The target is Rap1 GTPase-GDP dissociation stimulator 1 from Percomorphaceae, possibly a single domain of it.

Target sequence: MENLREALEKLKLASTDSTTDSMETSLDCLLTALAQNNTEASRKMQGMGVLPLLPTLLSPQSSCTPKVANIIAEMAKNEFMRNPCVEAGLIPPLVQLLNSSDQEVLLQTGRALGNICYDSRK

Starting nanobody, numbered sequentially along the chain: QVQLVESGGGLVQAGGSLRLSCTASGYFSSINNMAWYRQAPGKERELVAAILSNGLTIYADSVKGRFTISRDNTKNTVSLQMDSLKPEDTAVYYCNADAFDDETGDLDEFWGQGTQVTVSS

A model of the two together, with the target as the first chain:
Amino acid sequence: MENLREALEKLKLASTDSTTDSMETSLDCLLTALAQNNTEASRKMQGMGVLPLLPTLLSPQSSCTPKVANIIAEMAKNEFMRNPCVEAGLIPPLVQLLNSSDQEVLLQTGRALGNICYDSRK
Amino acid sequence: QVQLVESGGGLVQAGGSLRLSCTASGYFSSINNMAWYRQAPGKERELVAAILSNGLTIYADSVKGRFTISRDNTKNTVSLQMDSLKPEDTAVYYCNADAFDDETGDLDEFWGQGTQVTVSS
């Protein structure tokens, strides 16, 4: 949990400073935290205001894009995260990424969109 | 919970074909994405093909044009048609699926036990 907080703070700094090395390390830490406790990590990411930063990180030219899309897909496994992801503006950049020729980008983008857009209301 | 059962593996000569099948059963409201992964001895598990809930299909570069993934949502079954098989396709093939929990609405990931595919030269 302390590692997650540190990674989220570094991600916020990297997004304003455009430092790629710090960003990739922070994204790996987020993926690890989601793998350990998805619900807790997702709540922390939401509470720290990370979601509004994610659309700017979904560039077709960035090597970090598959990791960012993967994180979004993992958060959206939680029903409570789906509307926040929509409200953060994640759908338009994810839809644009469906034009990618990179199979990892396509996989993670499709996962993210499918998870965000699932309607579980009966 | 959800159980994934693979079938269709076996021994085949190079240039041959196999069809893998995986059926999901258990307690779930719906199956979301389905995929096949493989792991050769001494290698990391890798994605072979995925079929997403919106119908999008994804293939590893090494299998494009030779493998075809498909699903039957009425039977909750995913299949992998493997044509023009090569010795380097030898691996244990694992079925993977995301399923929505009926009570929480959350998505959980599930794996099969794997089925061996051996391609002899």
């Amino acid at each position: 949990m302390e590692n997650l907080r540190e990674a989220l703070e570094k991600l916020k700094l990297a997004s304003t400073d455009s430092t790629t090395d710090s960003m990739e390390t922070s994204l790996d830490c987020l993926l690890t935290a989601l793998a350990q406790n998805n619900t807790e990590a997702s709540r922390k990411m939401q509470g720290m205001g990370v979601l509004p930063l994610l659309p700017t990180l979904l560039s077709p030219q960035s090597s970090c894009t598959p990791k960012v899309a993967n994180i979004i897909a993992e958060m959206a496994k939680n029903e409570f995260m789906r509307n926040p992801c929509v409200e953060a503006g994640l759908i338009p950049p994810l839809v644009q990424l469906l034009n990618s020729s990179d199979q990892e980008v396509l996989l993670q983008t499709g996962r993210a969109l499918g998870n965000i857009c699932y309607d579980s209301r009966k | 919970q959800v159980q994934l059962v693979e079938s269709g593996g076996g021994l085949v000569q190079a240039g041959g074909s196999l069809r893998l099948s995986c059926t999901a059963s258990g307690y779930f409201s719906s199956i979301n994405n389905m995929a096949w992964y493989r792991q050769a001895p001494g290698k990391e598990r890798e994605l072979v093909a995925a079929i997403l809930s919106n119908g999008l299909t994804i293939y590893a570069d090494s299998v494009k044009g030779r493998f075809t993934i498909s699903r039957d949502n009425t039977k909750n079954t995913v299949s992998l048609q493997m044509d023009s098989l090569k010795p380097e396709d030898t691996a244990v093939y694992y079925c993977n699926a995301d399923a929505f929990d009926d009570e929480t609405g959350d998505l959980d990931e599930f794996w099969g036990q794997g089925t061996q595919v051996t391609v002899s030269s």

All structures and binding outcomes here are computed, and none has been tested by experiment.

Against the starting nanobody, serine in place of Leu107 in CDR3 is predicted to make a far better binder. The starting design has no reliable modelled pose, so there are no old contacts to compare. Ser107 forms a backbone-to-backbone hydrogen bond with the target's Lys77 and a hydrogen bond to its Asn115, suggesting that a small polar residue suits this spot. The variant becomes the working design.

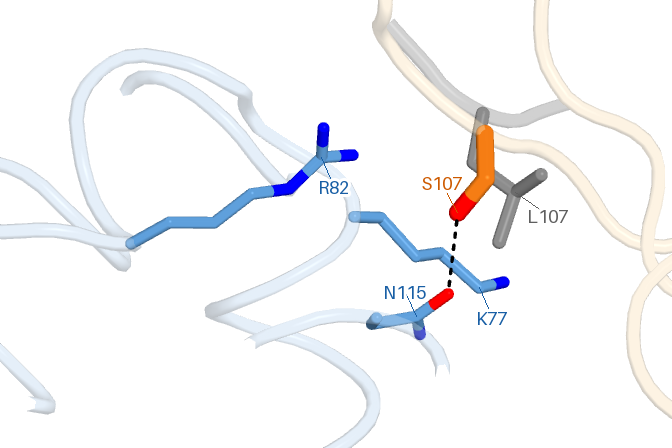
Serine in place of Leu107 near the target's Lys77, Arg82 and Asn115, with the old side chain gray, the new one orange and target residues blue. In every panel, a dashed line is a polar contact in that particular model; only those that persist from model to model count as bonds in the text.

With glutamate in place of Asp98 in CDR3, predicted binding far surpasses that of the working design. Glutamate keeps aspartate's salt bridge to the target's Arg111 and, probably because it is one methylene longer, also hydrogen-bonds to Asn115. The binder's Glu109 gains salt bridges to the target's Lys77 and Arg111. This swap is carried forward too.

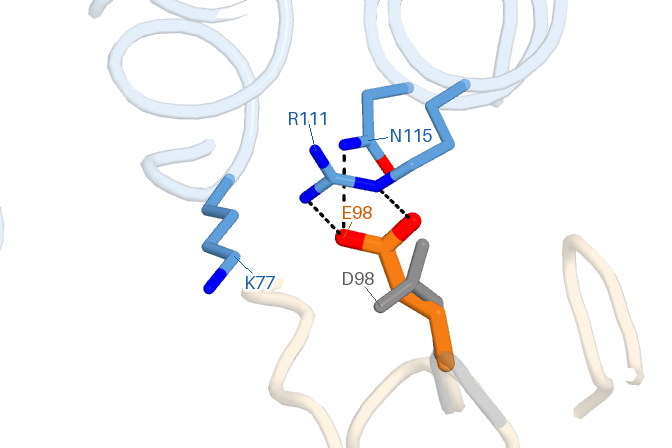
Glutamate in place of Asp98, with the target's Lys77, Arg111 and Asn115.

With leucine in place of Asn54 in CDR2, the binder is expected to bind more weakly. Neither residue makes lasting contact with the target, so local contacts do not explain the result, although the binder's Asn32 loses its hydrogen bond to the backbone of the target's Arg111. Asn54 stays.

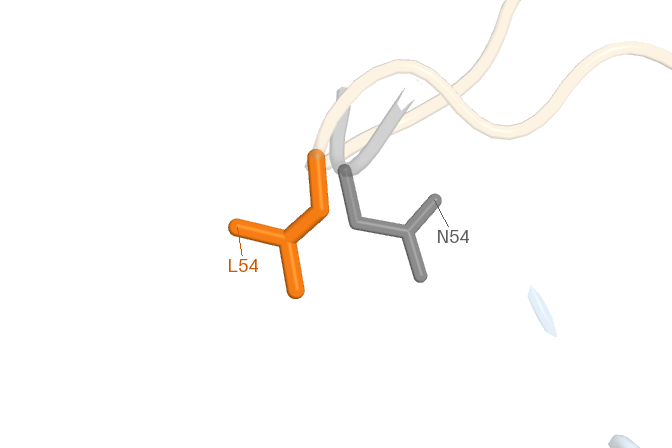
Leucine in place of Asn54, with no target residue close enough to draw.

Isoleucine in place of Ser107 is predicted to leave a far poorer binder. It keeps the backbone bond to the target's Lys77 and packs against Lys77, Arg82 and Asn115, but cannot replace serine's hydrogen bond to Asn115. The binder's Glu98 also loses Asn115 and sits between the target's Lys77 and like-charged Glu74, while Asn32 loses its contacts with the target's Arg111 and Gly114. Since leucine also fares badly here, greasy bulk seems ill suited to this polar site. Serine is retained.

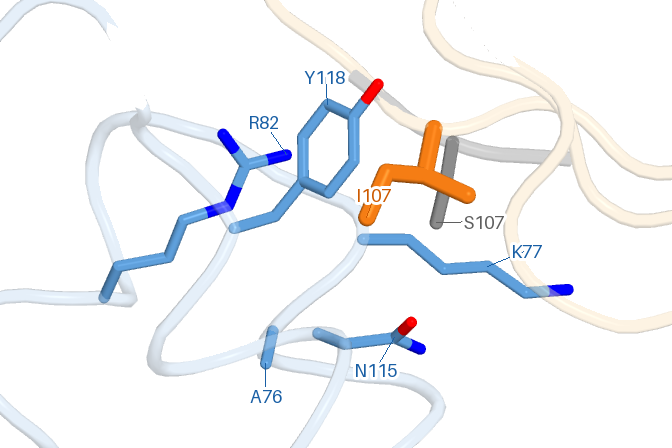
Isoleucine in place of Ser107, with the target's Lys77, Arg82, Asn115 and Tyr118.

With tyrosine in place of Ser30 in CDR1, modelled binding trails that of the working design. Serine only grazes the target's Tyr118, whereas tyrosine packs against it. The added contact leaves the decline unexplained, and the swap is dropped.

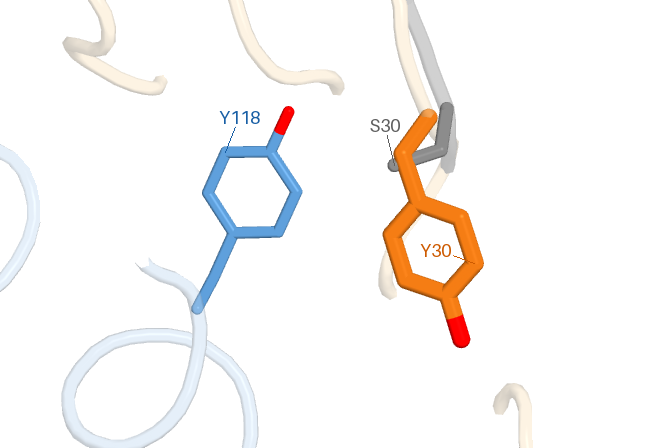
Tyrosine in place of Ser30, beside the target's Tyr118.

With isoleucine in place of Ser29, phenylalanine in place of Tyr59 and asparagine in place of Phe100, the binder is predicted to bind much more weakly. Position 29 loses its hydrogen bond to the target's Tyr118, while position 59 still just brushes Gln103. Phe100 lay against the target's Arg82, Asn115 and Tyr118, but the smaller asparagine reaches only Tyr118. The binder's Asn32 again loses its backbone partner. No single swap can be blamed, and none is kept.

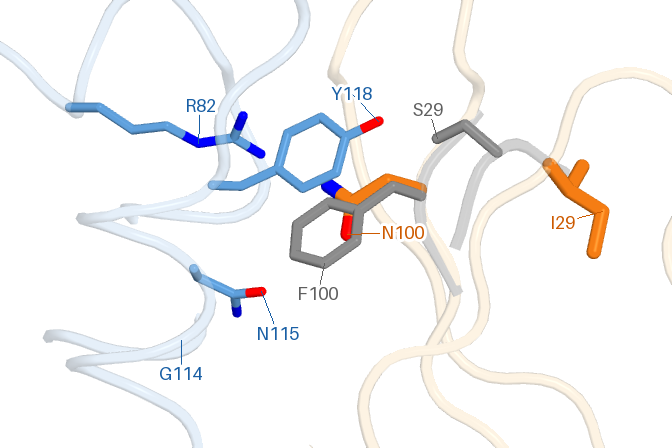
Asparagine in place of Phe100 and isoleucine in place of Ser29, with the target's Arg82, Gly114, Asn115 and Tyr118.

Against the working design, glutamate in place of Asp106 in CDR3 is predicted to give a poorer binder. Aspartate hydrogen-bonds to the backbone of the target's Glu79, whereas glutamate only skims Thr39, Lys77, Asn78 and Arg82. The target's Tyr118 also trades its hydrogen bond with the binder's Ser29 for one with Ser30. The charge is unchanged, so length is the likely problem. Asp106 stays.

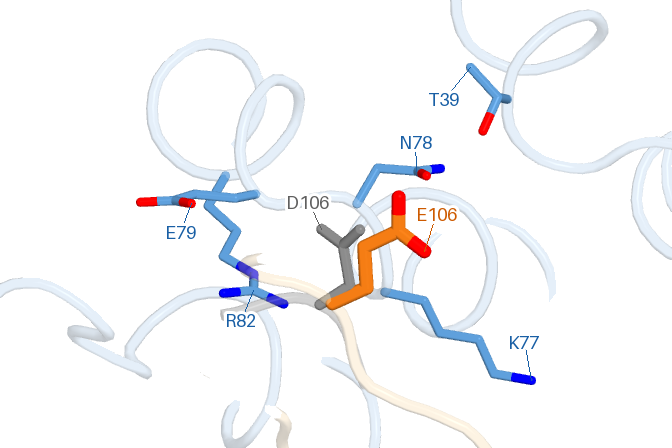
Glutamate in place of Asp106, with the target's Thr39, Lys77, Asn78, Glu79 and Arg82.

With glutamine in place of Asp106, computed binding falls short of the working design's. This residue also misses the backbone of the target's Glu79. The binder's Gly105 bonds to that backbone instead, but Ser29 and Asn32 each lose a hydrogen bond. Charged or neutral, the longer side chain appears to fit less well, and the variant is set aside.

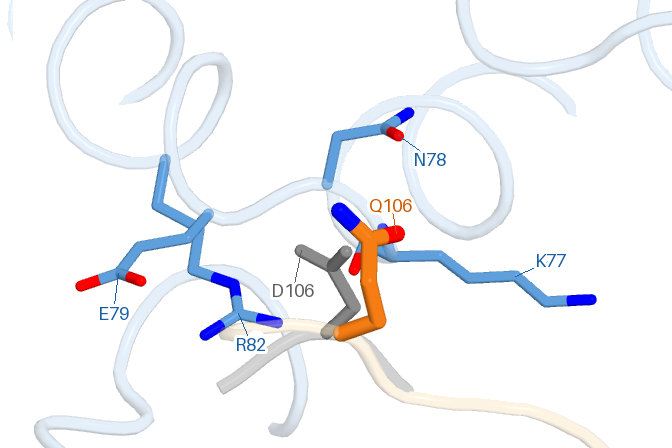
Glutamine in place of Asp106, with the target's Lys77, Asn78, Glu79 and Arg82.

With tyrosine in place of Ser29 in CDR1, the binder is expected to hold the target more weakly. Serine's hydrogen bond to the target's Tyr118 disappears, and the ring finds no stable contact. The binder's nearby Asn32 loses its contacts with the target's Arg111, Gly114 and Asn115, suggesting that bulk here unsettles the loop. Ser29 is retained.

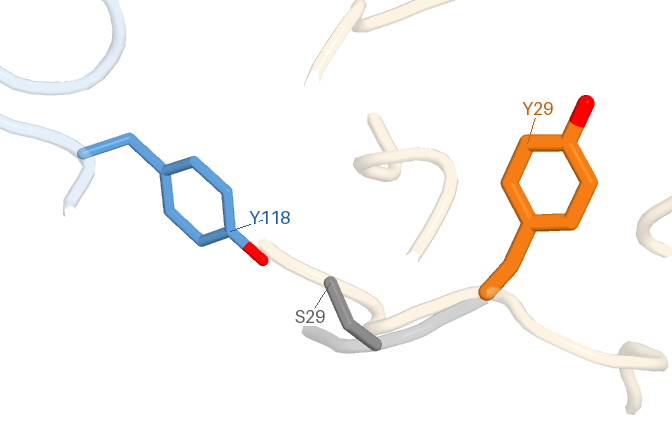
Tyrosine in place of Ser29, with the target's Tyr118.

Threonine in place of Tyr59 in CDR2 is predicted to leave binding about the same. Both residues only brush the target's Gln103, so the ring probably contributes little. The working design keeps its tyrosine.

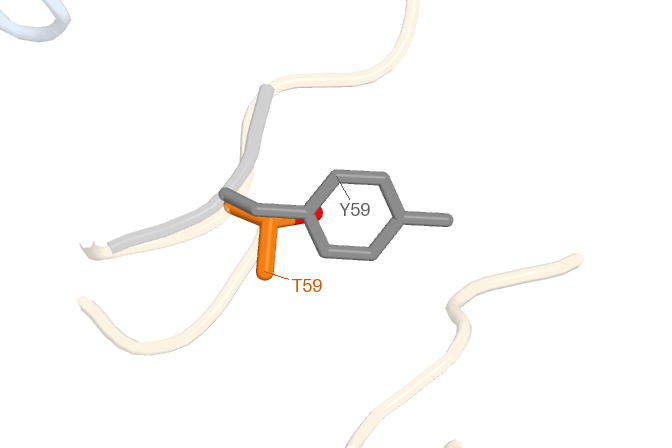
Threonine in place of Tyr59, with no target residue near enough to draw.

With proline in place of Asp106, predicted binding falls far behind that of the working design. Proline rests against the target's Lys77 but gives up the bond to Glu79. Its neighbours in the binder suffer too: Gly105 loses its hydrogen bond to the target's Arg82, and Ser107 its bond to Asn115. Further away, Asn32 loses the target's Arg111 backbone. The rigid ring may distort this stretch of CDR3, and the swap is dropped.

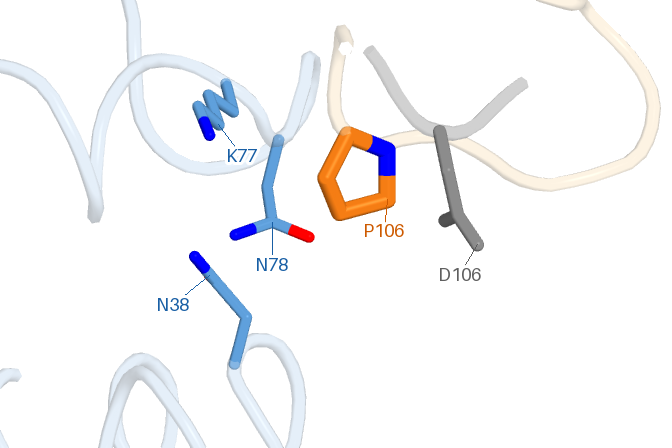
Proline in place of Asp106, with the old binder laid onto the new pose and the target's Asn38, Lys77 and Asn78.

With arginine in place of Ser29, alanine in place of Ser30 and tryptophan in place of Asn32, the binder is modelled as binding far more weakly. Arg29 loses the bond to the target's Tyr118, which Ala30 merely grazes. Asn32 packed against the target's Gly114 and hydrogen-bonded to Asn115 and the Arg111 backbone, and tryptophan keeps none of this. The binder's Glu98 loses Asn115 as well. Tryptophan may be too large to lie so close to the helix, but its effect is not isolated. All three swaps are discarded.

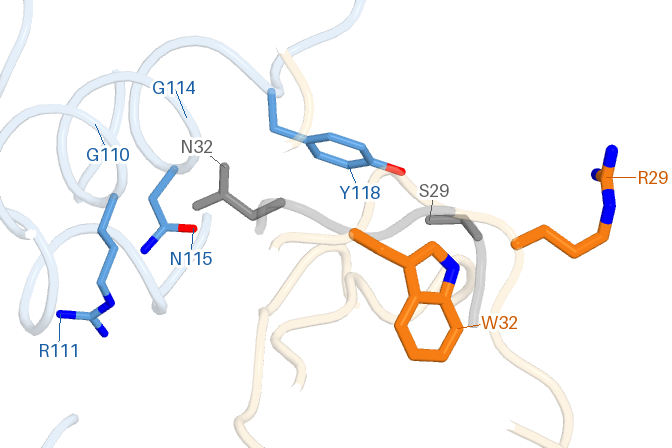
Tryptophan in place of Asn32 and arginine in place of Ser29, with the target's Arg111, Gly114, Asn115 and Tyr118.

Together, threonine in place of Ser30, histidine in place of Leu52 and tyrosine in place of Glu98 are predicted to make a far poorer binder. Thr30 packs on the target's Tyr118, and His52 meets Gly110 as leucine did. Tyr98 lies against the target's Lys77 and Arg111 and hydrogen-bonds to the latter, but lacks the salt bridge and the bond to Asn115. The pose shifts, and the binder's Glu109 and Asn32 lose their bonds to Arg111. Lost charge pairing is a plausible cause, though the swaps cannot be separated. None is carried forward.

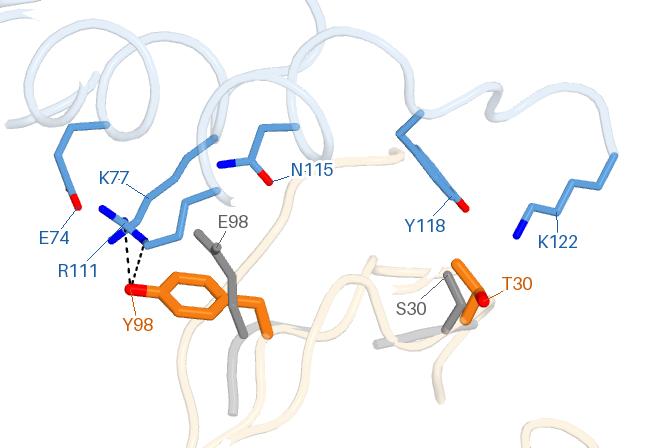
Tyrosine in place of Glu98 and threonine in place of Ser30, with the target's Glu74, Lys77, Arg111, Asn115 and Tyr118.

With arginine in place of Ser30, tyrosine in place of Phe100 and alanine in place of Asp106, computed binding trails the working design's by a wide margin. Arg30 packs against the target's Tyr118. Tyr100 gains a hydrogen bond to the target's Glu79 but loses contact with Asn115. Ala106 cannot make aspartate's bond to the Glu79 backbone, which the binder's Gly105 takes up, and Ser29 and Asn32 lose hydrogen bonds. The result fits the other replacements of Asp106 without singling that swap out. The working design stands.

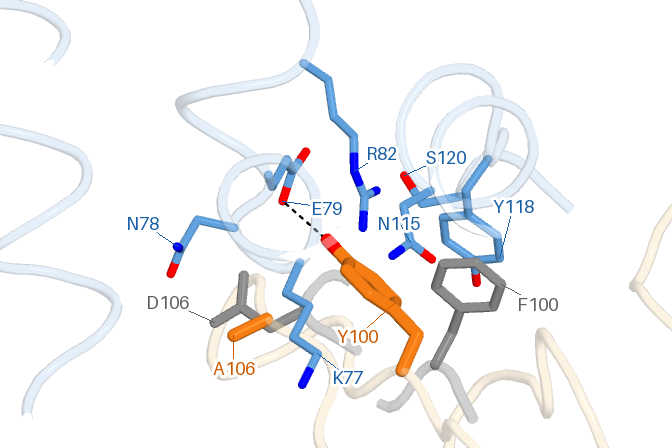
Tyrosine in place of Phe100 and alanine in place of Asp106, with the target's Lys77, Glu79, Arg82, Asn115 and Tyr118.

With aspartate in place of Ser30, proline in place of Leu52 and leucine in place of Asn54, the binder is predicted to bind more strongly. Asp30 packs against the target's Tyr118, which serine only grazed, and Pro52 keeps the contact with Gly110. Leu54 now meets the target's Leu113, a hydrophobic pairing that asparagine did not make, and the binder's Asn33 gains packing on Arg111. Leu54 alone was unfavourable, so its value seems to depend on its companions. Proline may reposition CDR2, but no variant isolates that effect. All three swaps are kept.

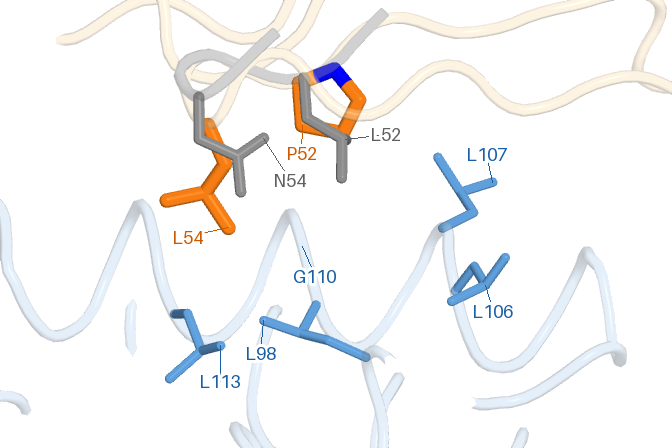
Proline in place of Leu52 and leucine in place of Asn54, with the target's Leu98, Leu106, Leu107, Gly110 and Leu113.

This variant is the best overall, carrying Asp30, Pro52, Leu54, Glu98 and Ser107. It has a confidently modelled interface and is predicted to bind far better than the starting nanobody.

Final sequence: QVQLVESGGGLVQAGGSLRLSCTASGYFSDINNMAWYRQAPGKERELVAAIPSLGLTIYADSVKGRFTISRDNTKNTVSLQMDSLKPEDTAVYYCNAEAFDDETGDSDEFWGQGTQVTVSS

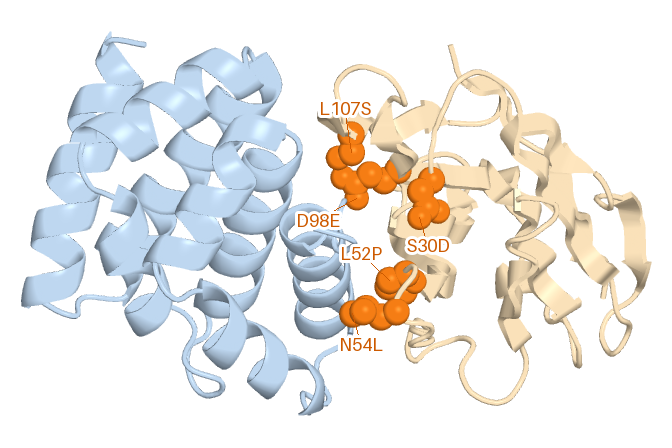
The final complex, with the target pale blue, the binder pale orange and side chains that differ from the start shown as orange spheres.

The predictions favour a binder that meets the target's Lys77 and Arg111 with acidic side chains, here Glu98 and Glu109, and supplies hydrogen bonds to its Asn115 from Asn32, Glu98 and Ser107. They favour short polar residues for close hydrogen bonding: the binder's Ser29 to the target's Tyr118, Asn32 to the Arg111 backbone and Asp106 to the Glu79 backbone. Nonpolar residues complete the modelled interface, with the binder's Phe100 against the target's Arg82, Asn115 and Tyr118, and Ile58 against its Leu106 and Leu107. The binder's Leu54 reaches the target's Leu113, but is favoured only in combination with Asp30 and Pro52. Binder position 59 appears tolerant. The predictions weigh against large hydrophobic residues at binder position 107, longer side chains or proline at 106, bulk at 29, tyrosine at 30, and added packing that comes at the cost of the hydrogen-bond network.